# A nanobody against the helical face of a cyanobacterial HEPN protein

The binder covered a helical surface of a HEPN domain-containing protein from Cyanophyceae, where aromatic and aliphatic side chains lie among charged and polar ones. All structures and binding outcomes described here were computed, and none came from an assay.

Target sequence: MNKEQHNLLEKASQSLNAAEYLFKGGYNDFAVARAYYTMFYLASAILATEDLRFSKHSAVISFFGKEIIKTGKVPLKFHQYLKKSHDLRNLGDYGMPDAISCEETQTQITNAWEFLKFTQDYLGLNNTE

Starting nanobody (VHH): QVQLQESGGGLVQAGESLRLSCAASGGTSSILSMGWFRQAPGKEREFVASINVIVGDTYAMDFVKGRFTISRDNSKNTLYLQMNSLKPEDTAVYYCAASLLGFLRKDEDDYDYWGQGTQVTVSS

A model of the two together, with the target as the first chain:
């Protein structure tokens, strides 16, 4: 794992931590946005293994599907998580207040934990916490 | 509300083993981590070990590392603390705690739900 990937994993961890606090505080829209950024950073870290890097969110999502899932090394569910979290972030940003339920927010945080754990293992990190 | 009930405490001799259980019930779907704390007579309550309930990562304090193992049975919503090679200094009331936060938390203020405690007494 290189410095770029390490930095992306750190940003992912910080973003997930923020999502948990926001959710605990009742800020579901903001919590799902942070959960999305967790998944965006994780997808970006995995793409860097293939020497691919993008600044646009749509490129990360598209190339994660096209270049990573096709290898068979990364389960399809993580692409689905990334796409769903992006859609929910847009709903939270542009929709009516309280559009995102507690149940949906909890699902996104759970999905982000699964993706974080998978990515840490995929990149060869020892995470005993 | 979430309710936590510890069991398995008792009196044992130094060097023996004991397994604590904590049954979680009511509204548990939002819990992201669980842990064990202990409080010896006249001392402040101290963190022992924790587990993330989504991914299963564990942490234990150095003073129990290698002797105590935290685990969880997701199907039964039950937390365990396997305590081996018990010492008199392990004598305490042991508390089960649950948190809405998934990252490691050693501070008792980060835990949202608490059990009533179970006494563990280790005689020499």
């Amino acid at each position: 794992m290189n410095k770029e990937q390490h930095n992306l994993l750190e940003k992912a961890s910080q973003s997930l931590n923020a999502a948990e606090y926001l959710f605990k505080g009742g800020y579901n829209d903001f919590a799902v946005a942070r959960a999305y950024y967790t998944m965006f950073y994780l997808a970006s870290a995995i793409l860097a293994t293939e020497d691919l890097r993008f600044s646009k969110h749509s490129a990360v999502i598209s190339f994660f599907g096209k270049e990573i899932i096709k290898t068979g090394k990364v389960p399809l569910k993580f692409h689905q998580y990334l796409k769903k979290s992006h859609d929910l972030r847009n709903l939270g940003d542009y929709g009516m207040p309280d559009a995102i339920s507690c149940e949906e927010t909890q699902t996104q945080i759970t999905n982000a934990w699964e993706f974080l754990k998978f990515t840490q293992d995929y990149l060869g990190l020892n995470n005993t916490e | 509300q979430v309710q936590l009930q510890e069991s398995g405490g008792g009196l044992v001799q130094a060097g023996e083993s004991l397994r604590l259980s904590c049954a979680a019930s009511g509204g548990t779907s939002s819990i992201l981590s669980m842990g064990w704390f202990r409080q010896a007579p006249g001392k402040e309550r101290e963190f022992v070990a924790s587990i993330n309930v989504i991914v299963g990562d564990t942490y234990a304090m150095d003073f129990v590392k290698g002797r105590f193992t935290i685990s969880r049975d997701n199907s039964k919503n039950t937390l365990y603390l396997q305590m081996n090679s018990l010492k008199p200094e392990d004598t305490a009331v042991y508390y089960c705690a649950a948190s809405l936060l998934g990252f490691l938390r050693k501070d008792e203020d980060d835990y949202d739900y608490w059990g009533q405690g179970t006494q563990v007494t280790v005689s020499s």

Numbering runs sequentially along each chain and follows no antibody scheme. In the starting model, binder L32 in CDR1 rested on target E20. From CDR2, I54 and V55 covered target W113, while D57 paired with target K117. CDR3 lay across the target stretch from S13 to K24. Each mutant was made from, and compared with, the best design so far.

## CDR1 and the surface around target E20

The binder changes L32F and N52G were together predicted to be strongly deleterious. L32 had lain against target E20, and N52 in CDR2 had grazed target W113. The mutant could not be placed reliably, so no contacts explained the result.

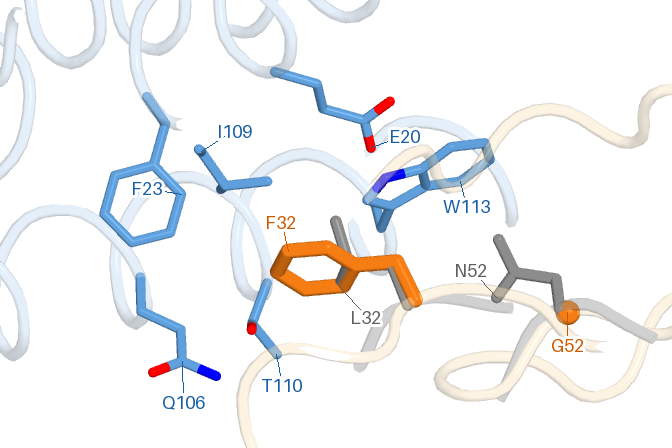
L32F and N52G near target E20, Q106 and W113, with old side chains gray, new ones orange and target residues blue. In every panel, a dashed line is a polar contact in that particular model; the description keeps to bonds found in a majority of the models.

S30T in CDR1 with L100R in CDR3 was predicted to be neutral, and was not kept. Threonine brushed target Q106 just as serine had. Arginine made fuller contact with target K24 than leucine did, but brought like charges together, effects that may have offset each other. Binder R105 also lost its hydrogen bond to target Y21.

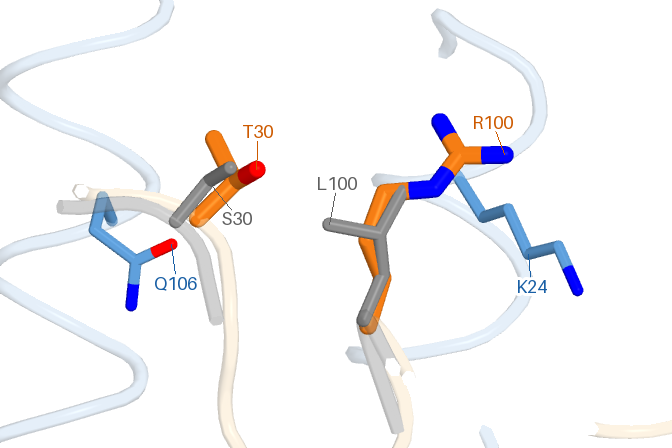
L100R and S30T with target K24 and Q106.

The mutant carrying L32H and D110A was computed to be favorable and became the best design so far. Where leucine had only leaned on target E20, histidine lay against both E20 and Q106 and hydrogen-bonded to each, suggesting that a polar ring suited this spot. In CDR3, D110A removed a faint contact with target Y21, and its share of the gain was unknown. Meanwhile binder F103 left target E20, and binder R105 lost its bond to target N17 and its packing against Y21.

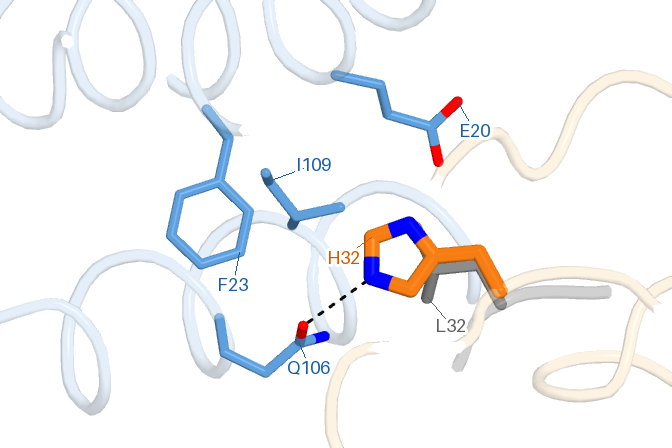
L32H among target E20, F23, Q106 and I109.

## CDR2, CDR3 and the target lysines

Pairing S30Q with L101N was predicted to be deleterious. Binder position 30 still only skimmed target Q106. L101 in CDR3 had covered target E20 and Y21, whereas asparagine kept E20, left Y21 and hydrogen-bonded to target N17. That bond may not have repaid the lost nonpolar contact. Binder F103 also came away from target L116.

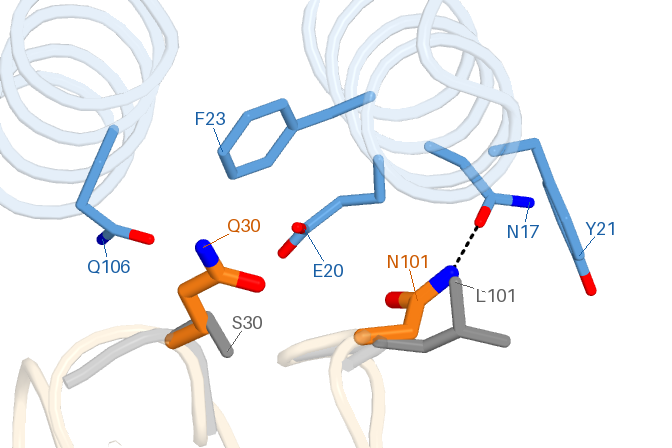
L101N and S30Q with target N17, E20, Y21 and Q106.

For N52G with L100F, the computed effect was highly unfavorable. Phenylalanine extended leucine's contact with target K24 to E20 and Y21, but glycine gave up a light touch on target W113. Binder D57 lost its salt bridge to target K117, and binder H32 its packing against target Q106. Glycine may have loosened CDR2, although it was never tested alone.

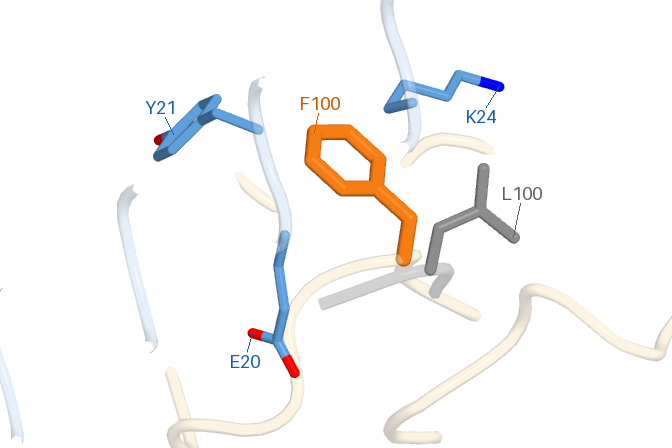
L100F beside target E20, Y21 and K24.

D57N and D112H, which removed acidic side chains from CDR2 and CDR3, were predicted to be strongly deleterious. Both aspartates had formed salt bridges. Binder N57 no longer held target K117, while binder H112 met target K24 through packing and a hydrogen bond. The lysines probably preferred negatively charged partners.

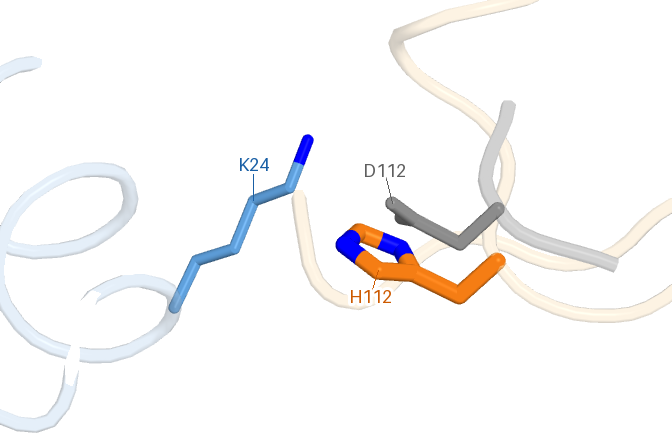
D112H next to target K24.

Within CDR3, L100S plus R105E was computed to be very unfavorable. Leucine had rested on target K24, but the shorter serine only grazed it and E20. Glutamate lost arginine's hydrogen bond to target Y21 and found no stable partner, so either change could have been responsible.

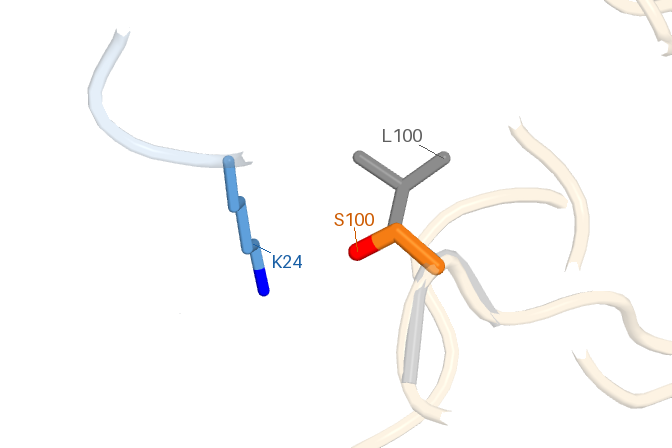
L100S next to target K24.

The prediction for N52R with the CDR3 change D109N was severely deleterious. Binder N52 had scarcely reached target W113, and binder D109 had made no lasting contact. The mutant had no dependable pose. Since all three mutants that replaced N52 fared badly, it may have supported the shape of CDR2, though each carried a second change.

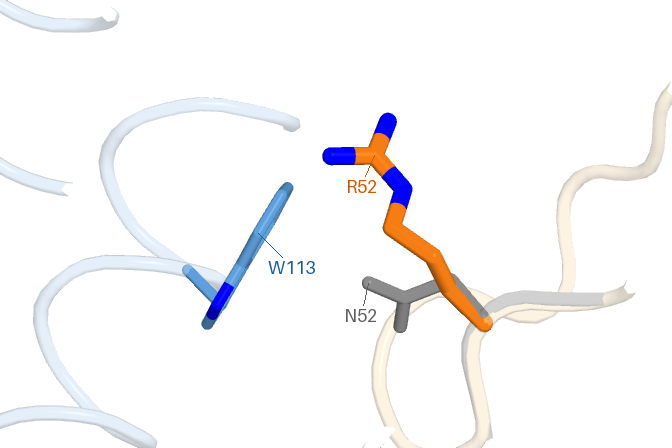
N52R near target W113, with the mutant laid onto the earlier design's pose.

## Contacts with the target's aromatic residues

Combining I54L and L101Y was computed to be strongly unfavorable. Binder I54 had touched target T110 and W113, but leucine, which branches farther from the backbone, kept only W113. Tyrosine added target K24 to the E20 and Y21 contacts of L101, and binder V55 gained target E114. However, binder R105 lost its bond to target Y21, perhaps displaced by the larger ring.

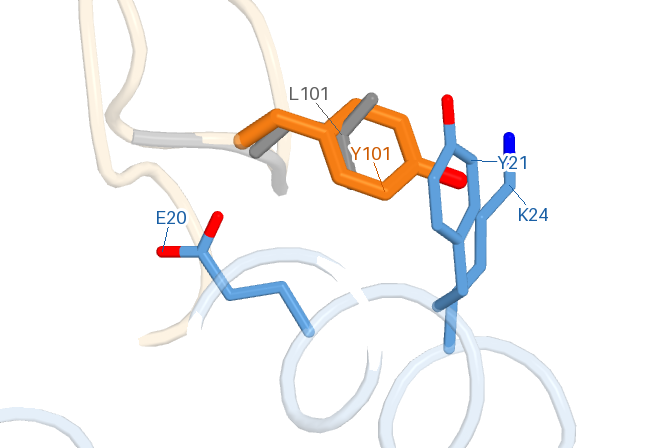
L101Y with target E20, Y21 and K24.

H32L together with V55Y was predicted to be highly deleterious. Leucine could not reproduce histidine's hydrogen bonds to target E20 and Q106, and tyrosine added bulk where valine had fitted against target W113 and K117. With no reliable pose for the mutant, both explanations remained conjecture.

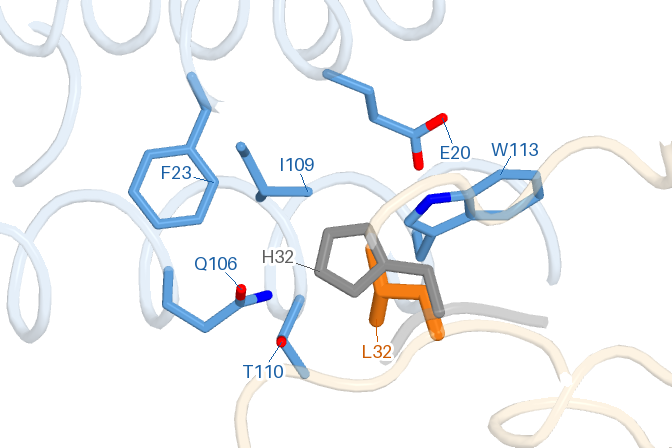
H32L among target E20, F23, Q106 and I109.

A mutant with S30G and F103L was computed to be very unfavorable. Glycine retained serine's marginal contact with target Q106. Binder F103 had nestled among target S13, L16, N17, W113 and L116, whereas leucine merely brushed N17, E20 and W113. The broad aromatic ring probably filled this space between helices in a way leucine could not.

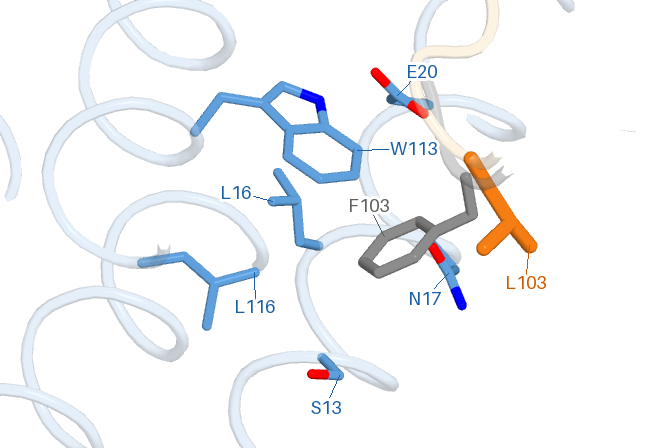
F103L with target S13, L16, N17, W113 and L116.

S30H and L100Y were jointly predicted to be beneficial, and joined L32H and D110A in the best design so far. Histidine exchanged serine's glancing contact with target Q106 for packing against target F23. Tyrosine kept leucine's contact with target K24 and also reached F23. Binder D112 gained packing against target K24, while binder L101 left target E20. Covering F23 with two rings plausibly explained the gain, but neither change was isolated.

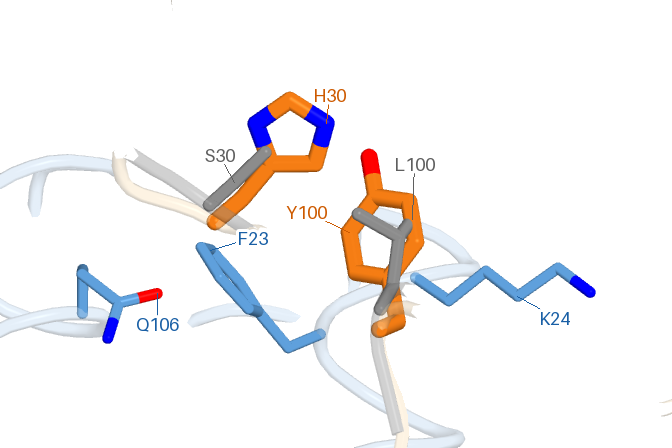
L100Y and S30H with target F23, K24 and Q106.

Introducing H32Y and Y100V was computed to be strongly unfavorable. Unlike histidine, tyrosine did not engage target E20. It bonded to target T110 and the Q106 backbone, and lay against I109, T110 and W113. Valine kept target K24 but fell short of F23, which binder H30 also lost, and binder D112 no longer packed against K24. The new contacts apparently did not make up for the old.

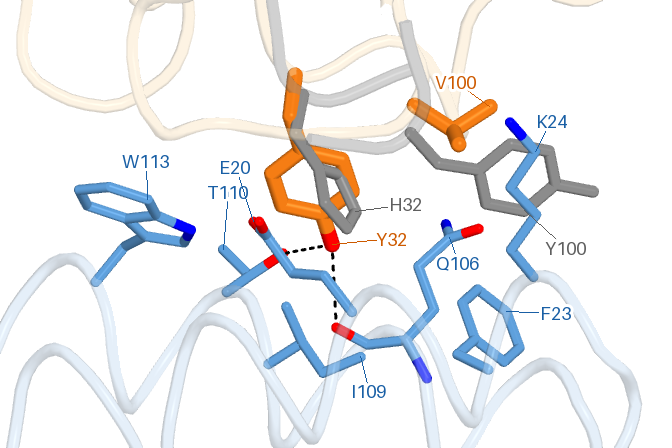
H32Y and Y100V with target E20, F23, K24, Q106 and T110.

## CDR3 and neighboring loops across the helices

F103Y with D112F was predicted to be severely deleterious, and the binder adopted a different pose. Tyrosine left phenylalanine's site for target E20, making a backbone hydrogen bond there. Binder F112 lay on target Q120, with the salt bridge to K24 gone. A hydroxyl unsuited to the largely nonpolar site, the missing charge, or both could have driven the rearrangement.

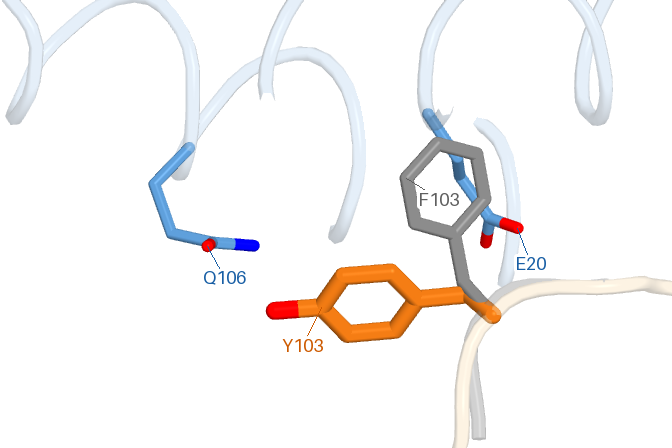
F103Y near target E20 and Q106, with the old binder laid onto the new pose.

For Y100A and G102K, the computed outcome was highly unfavorable, and no trustworthy pose emerged. Alanine removed the ring that had covered target F23 and K24. Binder G102 had bonded to target E20 through its backbone, a close approach that may have left no room for lysine.

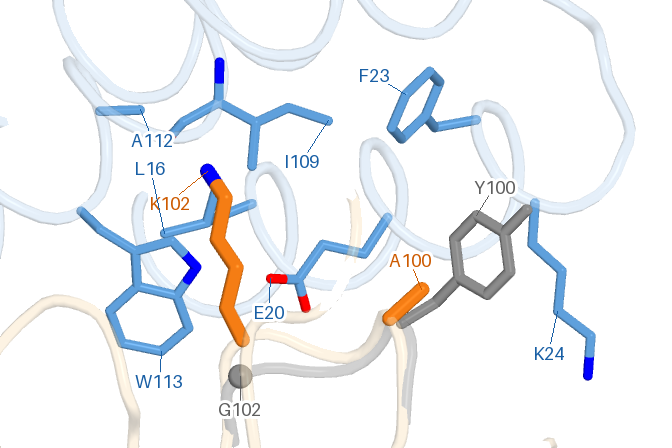
G102K and Y100A near target L16, E20, F23 and K24, with the mutant laid onto the earlier design's pose.

H32L combined with G102V was predicted to be strongly deleterious, again without a reliable placement. Both original binder residues had hydrogen-bonded to target E20. Branched valine might have crowded the target helix, as proposed for lysine, but the loss of histidine confounded that reading.

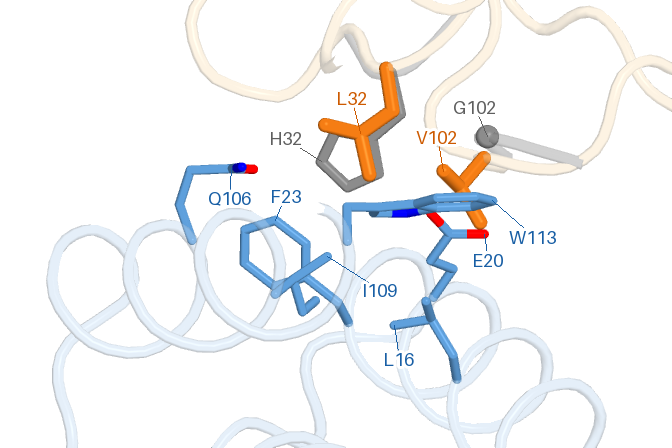
H32L and G102V near target L16, E20 and Q106, with the mutant laid onto the earlier design's pose.

The pair L101R and D112S was computed to be very unfavorable. Arginine gave up leucine's contact with target Y21 and only skimmed N17 and E20, while serine lost aspartate's hold on target K24. The pose shifted, separating binder H32 from target Q106 and binder Y100 from target F23. These CDR3 contacts may therefore have helped position their neighbors.

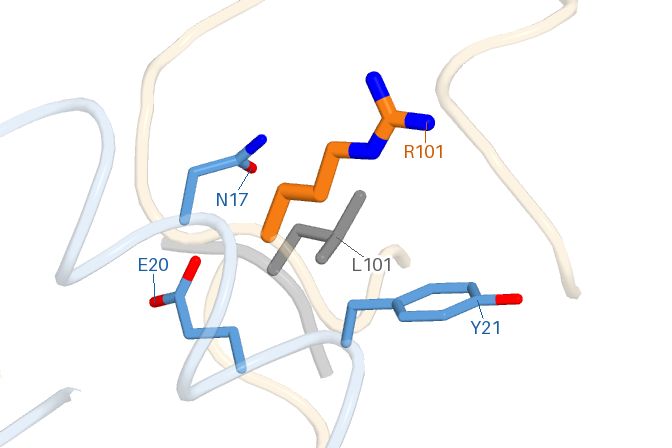
L101R with target N17, E20 and Y21.

With H32L and V55I, the predicted effect was strongly deleterious. Isoleucine preserved valine's contacts with target W113 and K117. Leucine still touched target E20 but lost histidine's hydrogen bonds and its contacts with Q106 and I109, making H32L the likelier cause. Binder H30 and Y100 also left target F23, and binder F103 left target L116.

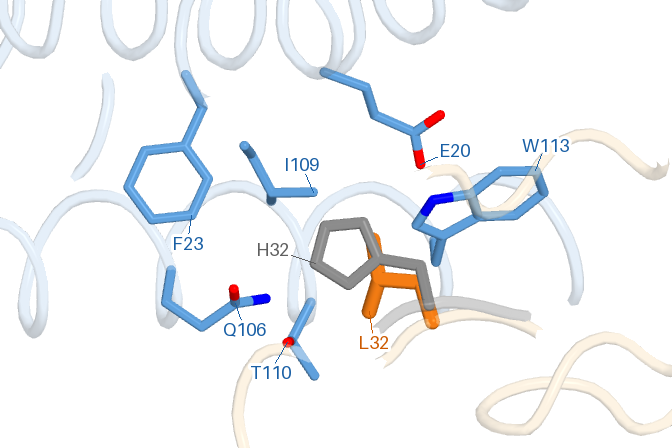
H32L with target E20, F23, Q106 and I109.

## The interface as a whole

The best design overall carried S30H, L32H, L100Y and D110A. It was computed to be far more favorable than the starting nanobody, and its interface was modelled with confidence.

Final nanobody: QVQLQESGGGLVQAGESLRLSCAASGGTSHIHSMGWFRQAPGKEREFVASINVIVGDTYAMDFVKGRFTISRDNSKNTLYLQMNSLKPEDTAVYYCAASYLGFLRKDEDAYDYWGQGTQVTVSS

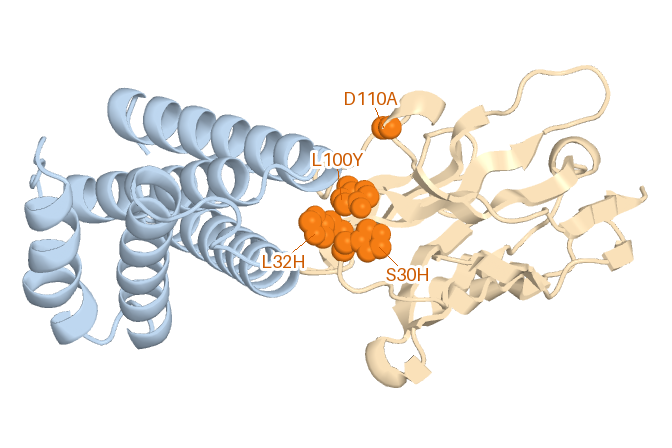
The whole final complex, with the target pale blue, the binder pale orange and side chains that differ from the start as orange spheres.

Because every mutant carried two changes, preferences at single positions remained inferences. The predictions favored histidine at binder position 32, bonding to target E20 and Q106, and rings at binder positions 30 and 100, covering target F23. In CDR3 they favored phenylalanine at 103 against target L16, W113 and L116, glycine at 102 beside target E20, and L101 and R105 on target Y21. They also favored keeping the branched nonpolar binder residues I54 and V55 over target W113, with binder aspartates 57 and 112 facing target K117 and K24.

The predictions argued against removing those negative charges, replacing binder N52, adding a side chain at 102, or putting leucine or a larger ring at 32. Even close relatives of binder F103 appeared only in unfavorable mutants. Added contacts tended to be favored only when the hydrogen bonds to target E20 and Y21 and the salt bridges to both lysines stayed in place.